Student: The target is a bacterial MOSC domain-containing protein.

Target sequence: MKGIVKAICIGSVAGGPMQEVSSAEAVAGQGLKGDRYSTGEGSFNKGKQGNRQVTLMNAIFFEGSGFEFKDSRRNFFVEGVELMWLIGREFQIGTARFRGVKYCDPCQRPSKLSGKAKSFQQTFFDRGGLLAEVIEGGVINIGDEVIPPPKGY

Starting binder sequence: RKLSPEAKEFIKKLFPNSYKKDPKYFEELFASGDVEKIKKMLEKYMKHIKQVYGSLENFLKAAE

Modelled complex:
Amino acid sequence: MKGIVKAICIGSVAGGPMQEVSSAEAVAGQGLKGDRYSTGEGSFNKGKQGNRQVTLMNAIFFEGSGFEFKDSRRNFFVEGVELMWLIGREFQIGTARFRGVKYCDPCQRPSKLSGKAKSFQQTFFDRGGLLAEVIEGGVINIGDEVIPPPKGY
Amino acid sequence: RKLSPEAKEFIKKLFPNSYKKDPKYFEELFASGDVEKIKKMLEKYMKHIKQVYGSLENFLKAAE
Repeated sequence: MKGIVKAICIGSVAGGPMQEVSSAEAVAGQGLKGDRYSTGEGSFNKGKQGNRQVTLMNAIFFEGSGFEFKDSRRNFFVEGVELMWLIGREFQIGTARFRGVKYCDPCQRPSKLSGKAKSFQQTFFDRGGLLAEVIEGGVINIGDEVIPPPKGY
Repeated sequence: RKLSPEAKEFIKKLFPNSYKKDPKYFEELFASGDVEKIKKMLEKYMKHIKQVYGSLENFLKAAE
């Protein structure tokens, strides 16, 4: 089973607006070019580059949720792939390669920043997504395949 | 019949918040090997499962 990229969001400043984009460039060891995580400016990286480089969620769980993709403050919204199986494993999107690091726990911040009364944390309980790092740089476009490792799929 | 260790680990990964909240219930459910109870736990994720695996049956087979 292979997945597909449905949407891409970038946020250049911690706490600032997320923007939907059609394409992103992944930089090995850093994250997405222009994104807050790639410069160490994200709220979770606080002045250092770390293995919190890119974030992914499954797009299907946004249906009927009351949240838009950019509200989640995640980078990639994908369908057709089980993100939790990718923890500790390498996978490909577009021409870039990533490694899953850990579950990206849903927190209060997206609800607080979006101004929505509905709890993001409760809405995406068990579905907060995947934190990943960039192993090999490349370009990711909306519509690109998400190619999981062959074993376990 | 019993779920494989790989299947149990996979399912635990799918429910990281639920497992943390009530690990005893989660462990007892998997220890029982009660496939029907485990399937009911998966029901609220059925759109995702259908999208990724085509069916719950395929999901359970793929996790073996």

Tutor: All structures here, and every gain, loss or tie in binding, are computed rather than measured.

Student: The binder's N17 hydrogen-bonds to the target's Y103, D105 and D126, and its H48 to the target's E82. Is N17->R/H48->Q predicted to bind better or worse?

Tutor: Worse; predicted binding drops, so the start remains the working design. The variant has no reliable modelled placement, and neither substitution can be blamed alone.

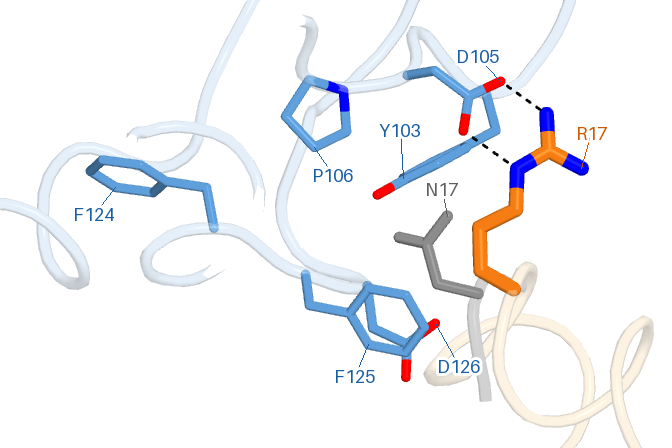
N17->R near target Y103, D105 and D126, with the old side chain gray, the new one orange and target residues blue. Each close-up shows one of several predicted models, with close polar atoms joined by dashes; only those that persist from model to model count as bonds in the text.

Student: The binder's F10, in helix 1, rests against the target's W85. Does predicted binding go down after F10->K?

Tutor: No, it goes up instead. K10 still touches target W85, adds a backbone hydrogen bond to it, and bonds to the target's G152 backbone. The binder's K44 also gains a salt bridge with target D126. A polar side chain may suit this spot, and F10->K joins the working design.

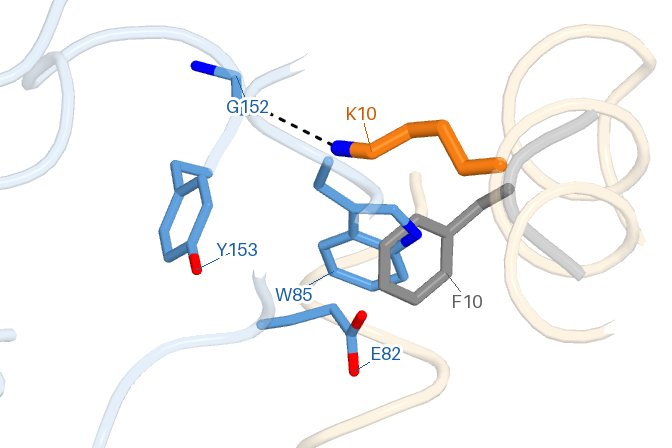
F10->K beside target W85 and G152.

Student: Is K10->R/N17->D, changing the residues against target W85 and D126, a stronger binder?

Tutor: No, it is predicted to bind about as well, and is not kept. R10 holds lysine's contacts but nears the target's positive R89. D17 still bonds to target Y103 but sits by the negative D105 and D126, and the binder shifts. Aspartate's asparagine-like shape may make that repulsion tolerable.

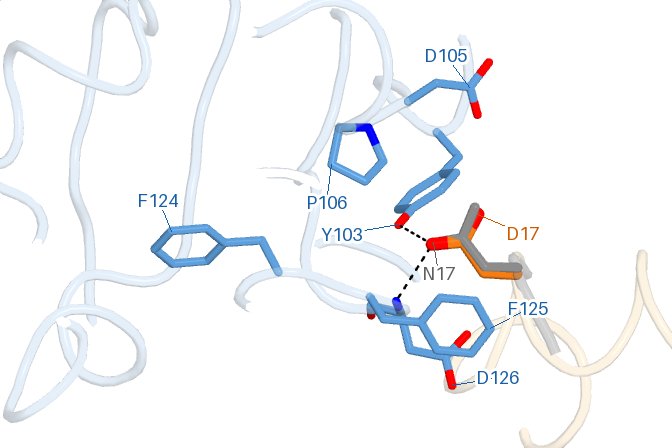
N17->D among target Y103, D105 and D126.

Student: In binder helix 4, Q51 touches the target's I60 and hydrogen-bonds to its E79. Is Q51->T bad news?

Tutor: Neither good nor bad in the prediction, so Q51 stays. The shorter threonine only grazes target I60 and G80, suggesting that the lost hydrogen bond is worth little.

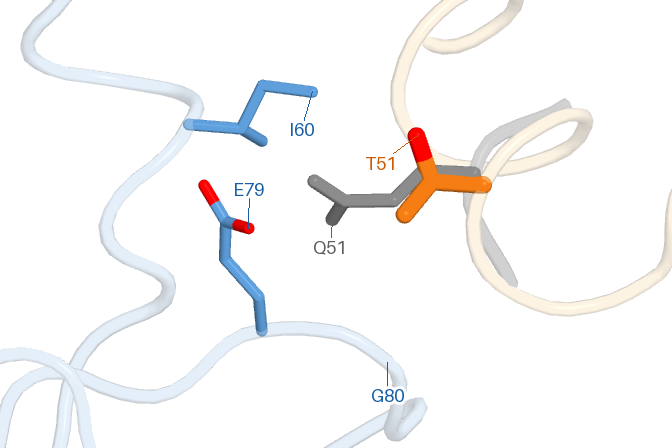
Q51->T near target I60, E79 and G80.

Student: The binder's I38 has no lasting target contact, while its A63 touches target W85. If I order I38->L/A63->I, should I expect better or worse binding?

Tutor: Worse; expected binding drops. L38 stays off the target, I63 still meets target W85, and the binder's K10 loses its bond to target G152. The bulkier isoleucine may fit awkwardly, but this pair cannot separate the causes.

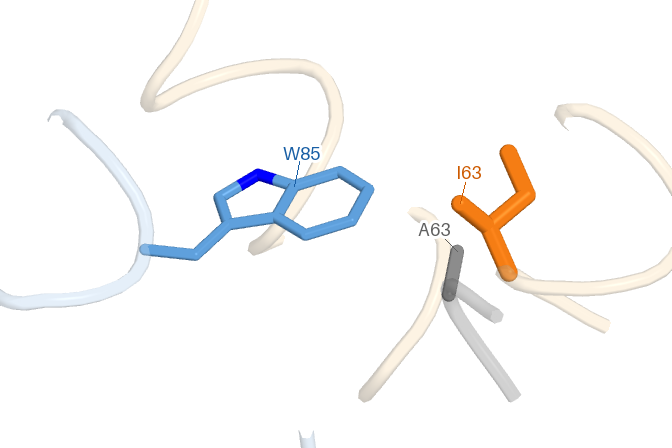
A63->I beside target W85.

Student: Does binding fall when N17->W replaces the asparagine bonded to target Y103, D105 and D126?

Tutor: Yes, predicted binding falls. Tryptophan reaches the target's P106 and Q121 but gives up the hydrogen bonds to Y103 and the backbone of D126. These target loops seem to prefer a compact polar partner to a broad ring.

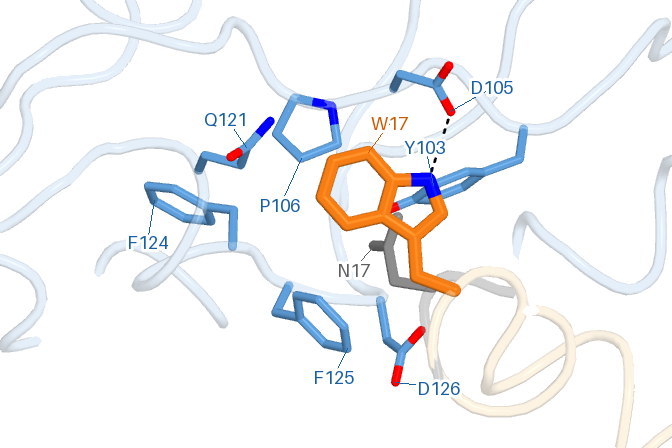
N17->W with target Y103, D105, P106, Q121 and D126.

Student: The binder's I11 brushes target W85, and its H48 lies against target N58 and F61 while bonding to E82. Is I11->L/H48->S a stronger binder?

Tutor: No, it is modelled as weaker. L11 makes no regular contact, and S48 bonds to target N58 and touches F61 but loses E82. Serine is probably too short to span histidine's site, though I11->L may contribute.

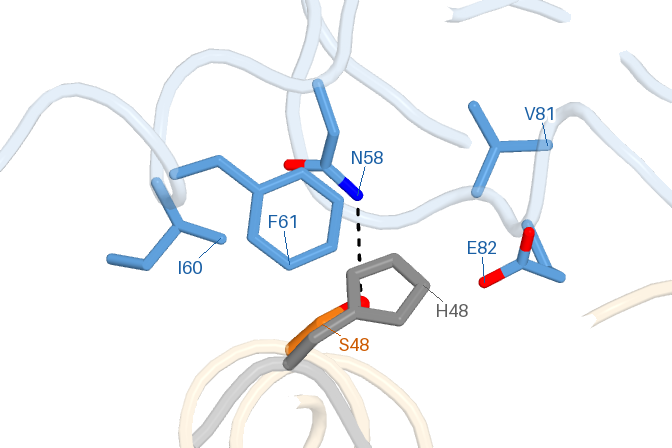
H48->S among target N58, F61 and E82.

Student: The binder's K44 forms a salt bridge with target D126 and a backbone hydrogen bond to R127. Is K44->R bad news?

Tutor: No, the predicted effect is neutral, and K44 stays. Arginine keeps both interactions and bonds to the target's F125 backbone, but its charge lies near target R127, which may cancel the gain.

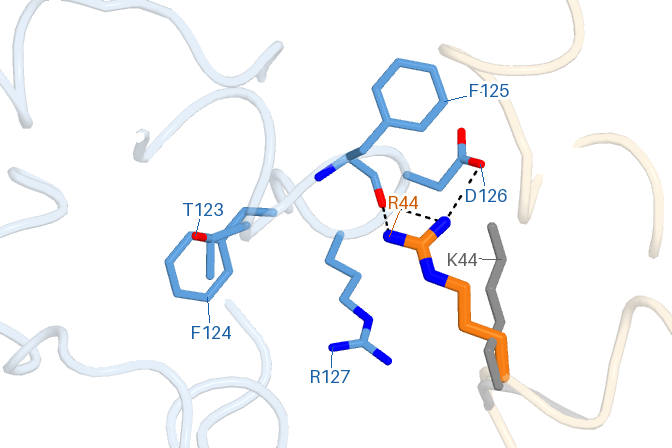
K44->R near target F125, D126 and R127.

Student: Back at the glutamine facing target I60 and E79, does Q51->Y bind better or worse than the working design?

Tutor: Neither; computed binding is about the same, so it is set aside. Tyrosine keeps those contacts, including the hydrogen bond, and adds target G80, apparently to little benefit.

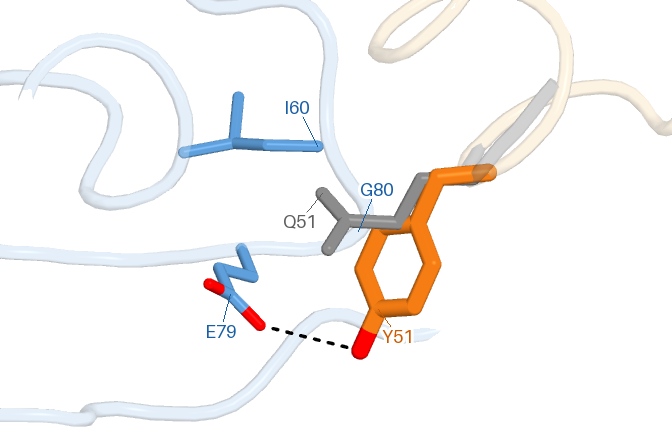
Q51->Y beside target I60, E79 and G80.

Student: The binder's K10 bonds to target W85 and G152, while its K47 only skims target I60 and E63. Does binding go down with K10->S/K47->A?

Tutor: No, it is predicted to stay level, and both lysines remain in the working design. S10 retains the contacts with target W85 without reaching G152, and A47 rests on target I60. Neither positive charge seems essential.

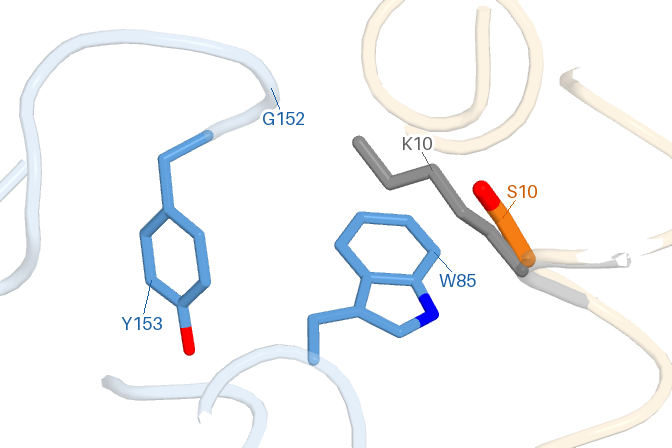
K10->S near target W85 and G152.

Student: The binder's L14 lies against target E82 and M84. Is L14->M/N17->W, which also replaces the asparagine bonded to target Y103, stronger?

Tutor: No, it is a weaker binder by prediction. M14 loses target M84, and W17 again lacks two of asparagine's hydrogen bonds. Since N17->W is unfavorable alone, it could account for the result; methionine's share is unclear.

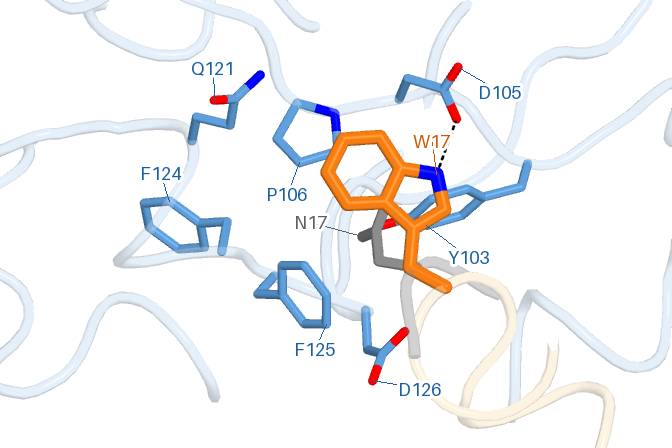
N17->W, in the paired variant, with target Y103, D105 and D126.

Student: The binder's F15 sits in a loop against target D126. Is F15->L bad news?

Tutor: It is neither good nor bad for modelled binding, and F15 stays. Leucine still meets target D126, while contacts elsewhere come and go. The aromatic ring appears dispensable.

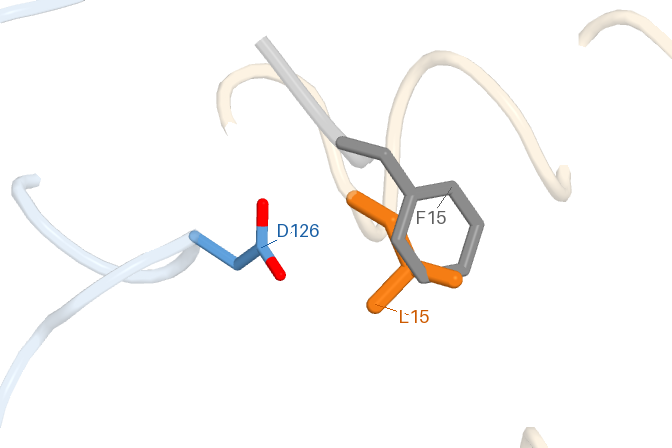
F15->L beside target D126.

Student: In binder helix 5, F59 leans on the target's W85. Would F59->H bind better or worse?

Tutor: Worse; computed binding drops. Histidine has no lasting target contact, and the binder's K44 loses its salt bridge with target D126. The more polar ring is probably a poorer partner for tryptophan's hydrophobic face.

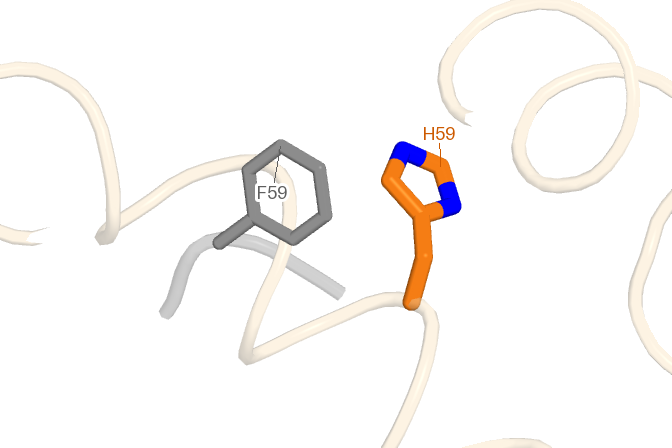
F59->H, with the old binder laid onto the new pose and no target residue near enough to draw.

Student: The binder's P16 touches target Y103 and D126, and its K10 bonds to target W85 and G152. Does binding decline with K10->M/P16->N?

Tutor: Yes, predicted binding falls sharply. M10 touches target W85 but loses both hydrogen bonds, and the binder's Y53 and F59 leave that tryptophan. N16 still meets target Y103 and makes a backbone bond to D126. Losing proline's rigidity may unsettle binder helix 2, but either substitution could be responsible.

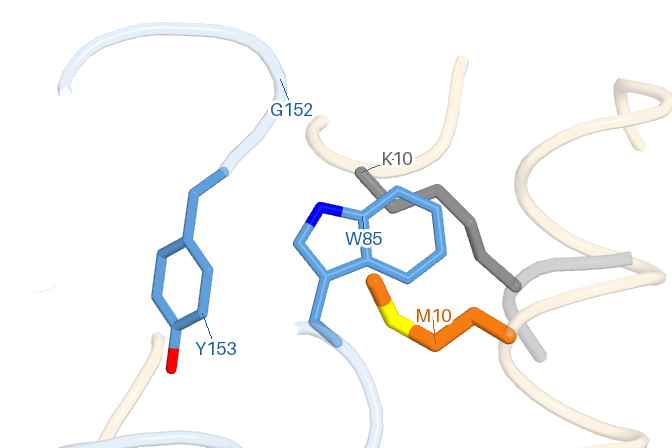
K10->M near target W85 and G152.

Student: Q51->L removes the amide that bonds to target E79, next to I60. Is this variant a stronger binder?

Tutor: Yes, it is predicted to be stronger and becomes the working design. Leucine lies against target I60 and E79, plausibly covering their nonpolar parts without the cost of stripping water from a polar group. Elsewhere, the binder's K13 gains target M84 and W85, while its K10 loses both hydrogen bonds.

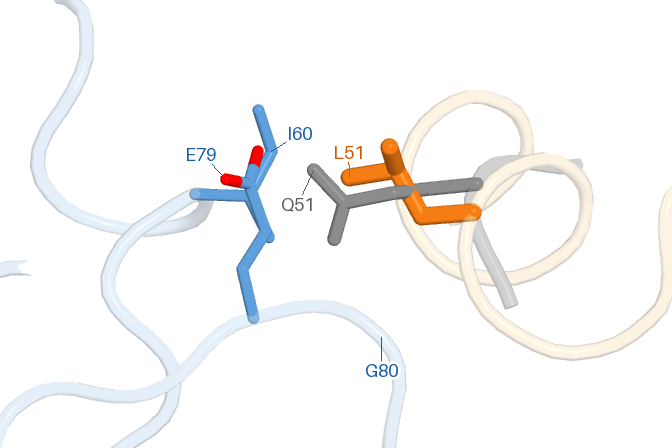
Q51->L beside target I60, E79 and G80.

Student: The binder's A63 now has no consistent target contact. Is A63->I alone bad news?

Tutor: Yes, it is bad news for predicted binding. Isoleucine reaches target W85, but the binder's K13 and P16 lose target M84. Extra bulk here may disturb the fit, consistent with I38->L/A63->I.

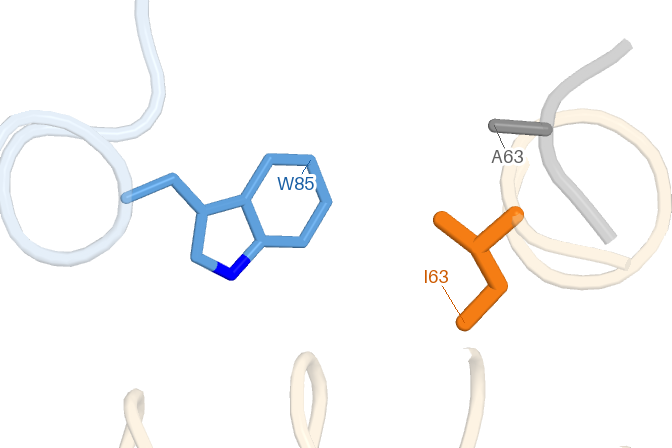
A63->I near target W85, with the old binder laid onto the new pose.

Student: Neither F26 in binder helix 3 nor M41 in helix 4 regularly touches the target. Does F26->V/M41->F bind better or worse?

Tutor: Better; modelled binding improves, and both enter the working design. V26 stays off the target and F41 merely brushes target D126, so direct contacts do not explain it. Repacking within the binder is possible, and neither substitution earns the credit alone.

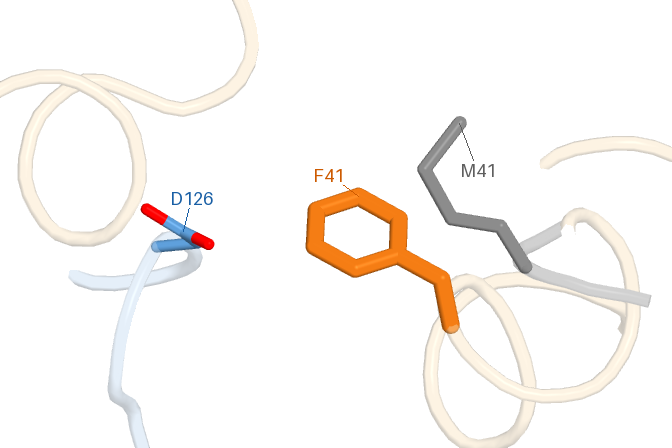
M41->F near target D126.

Student: The binder's V52 nestles against target M1, G80 and V81. Does binding go down after V52->E?

Tutor: Yes, the predicted drop is large. Glutamate hydrogen-bonds to the backbone of target G80 and V81 but loses M1. Confining a negative charge near the target's E79 and E82 probably costs more than those bonds repay.

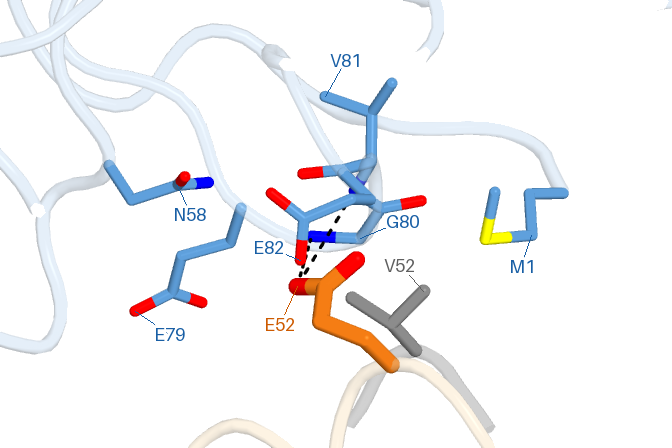
V52->E among target M1, E79, G80, V81 and E82.

Student: Which design ranks best overall?

Tutor: The one carrying F10->K/F26->V/M41->F/Q51->L, predicted to bind far better than the start, with a confidently modelled interface.

Final sequence: RKLSPEAKEKIKKLFPNSYKKDPKYVEELFASGDVEKIKKFLEKYMKHIKLVYGSLENFLKAAE

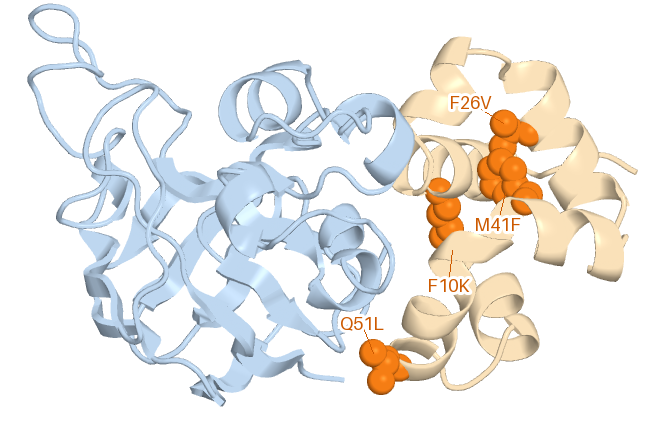
The final complex, with the target pale blue, the binder pale orange and side chains that differ from the start as orange spheres.

Student: What does this target want from a binder?

Tutor: At the target's Y103, D105 and D126, the predictions favor compact hydrogen-bonding partners, supplied by the binder's N17 and S18, with P16 alongside. Around target M84 and W85, they favor a polar residue at binder position 10, with K13 and L14 providing packing.

Along binder helix 4, the favored design has Y45, H48 and Y53 hydrogen-bonding to target E82. Its nonpolar L51 and V52 cover the target's I60 and the stretch from E79 to V81.

The predictions also favor keeping the binder's F59, a small A63, and V26 with F41 as a pair. They argue against bulk at binder positions 17 and 63, histidine at 59 and especially glutamate at 52. Replacing H48 or P16 also looks risky, though that evidence comes only from paired substitutions.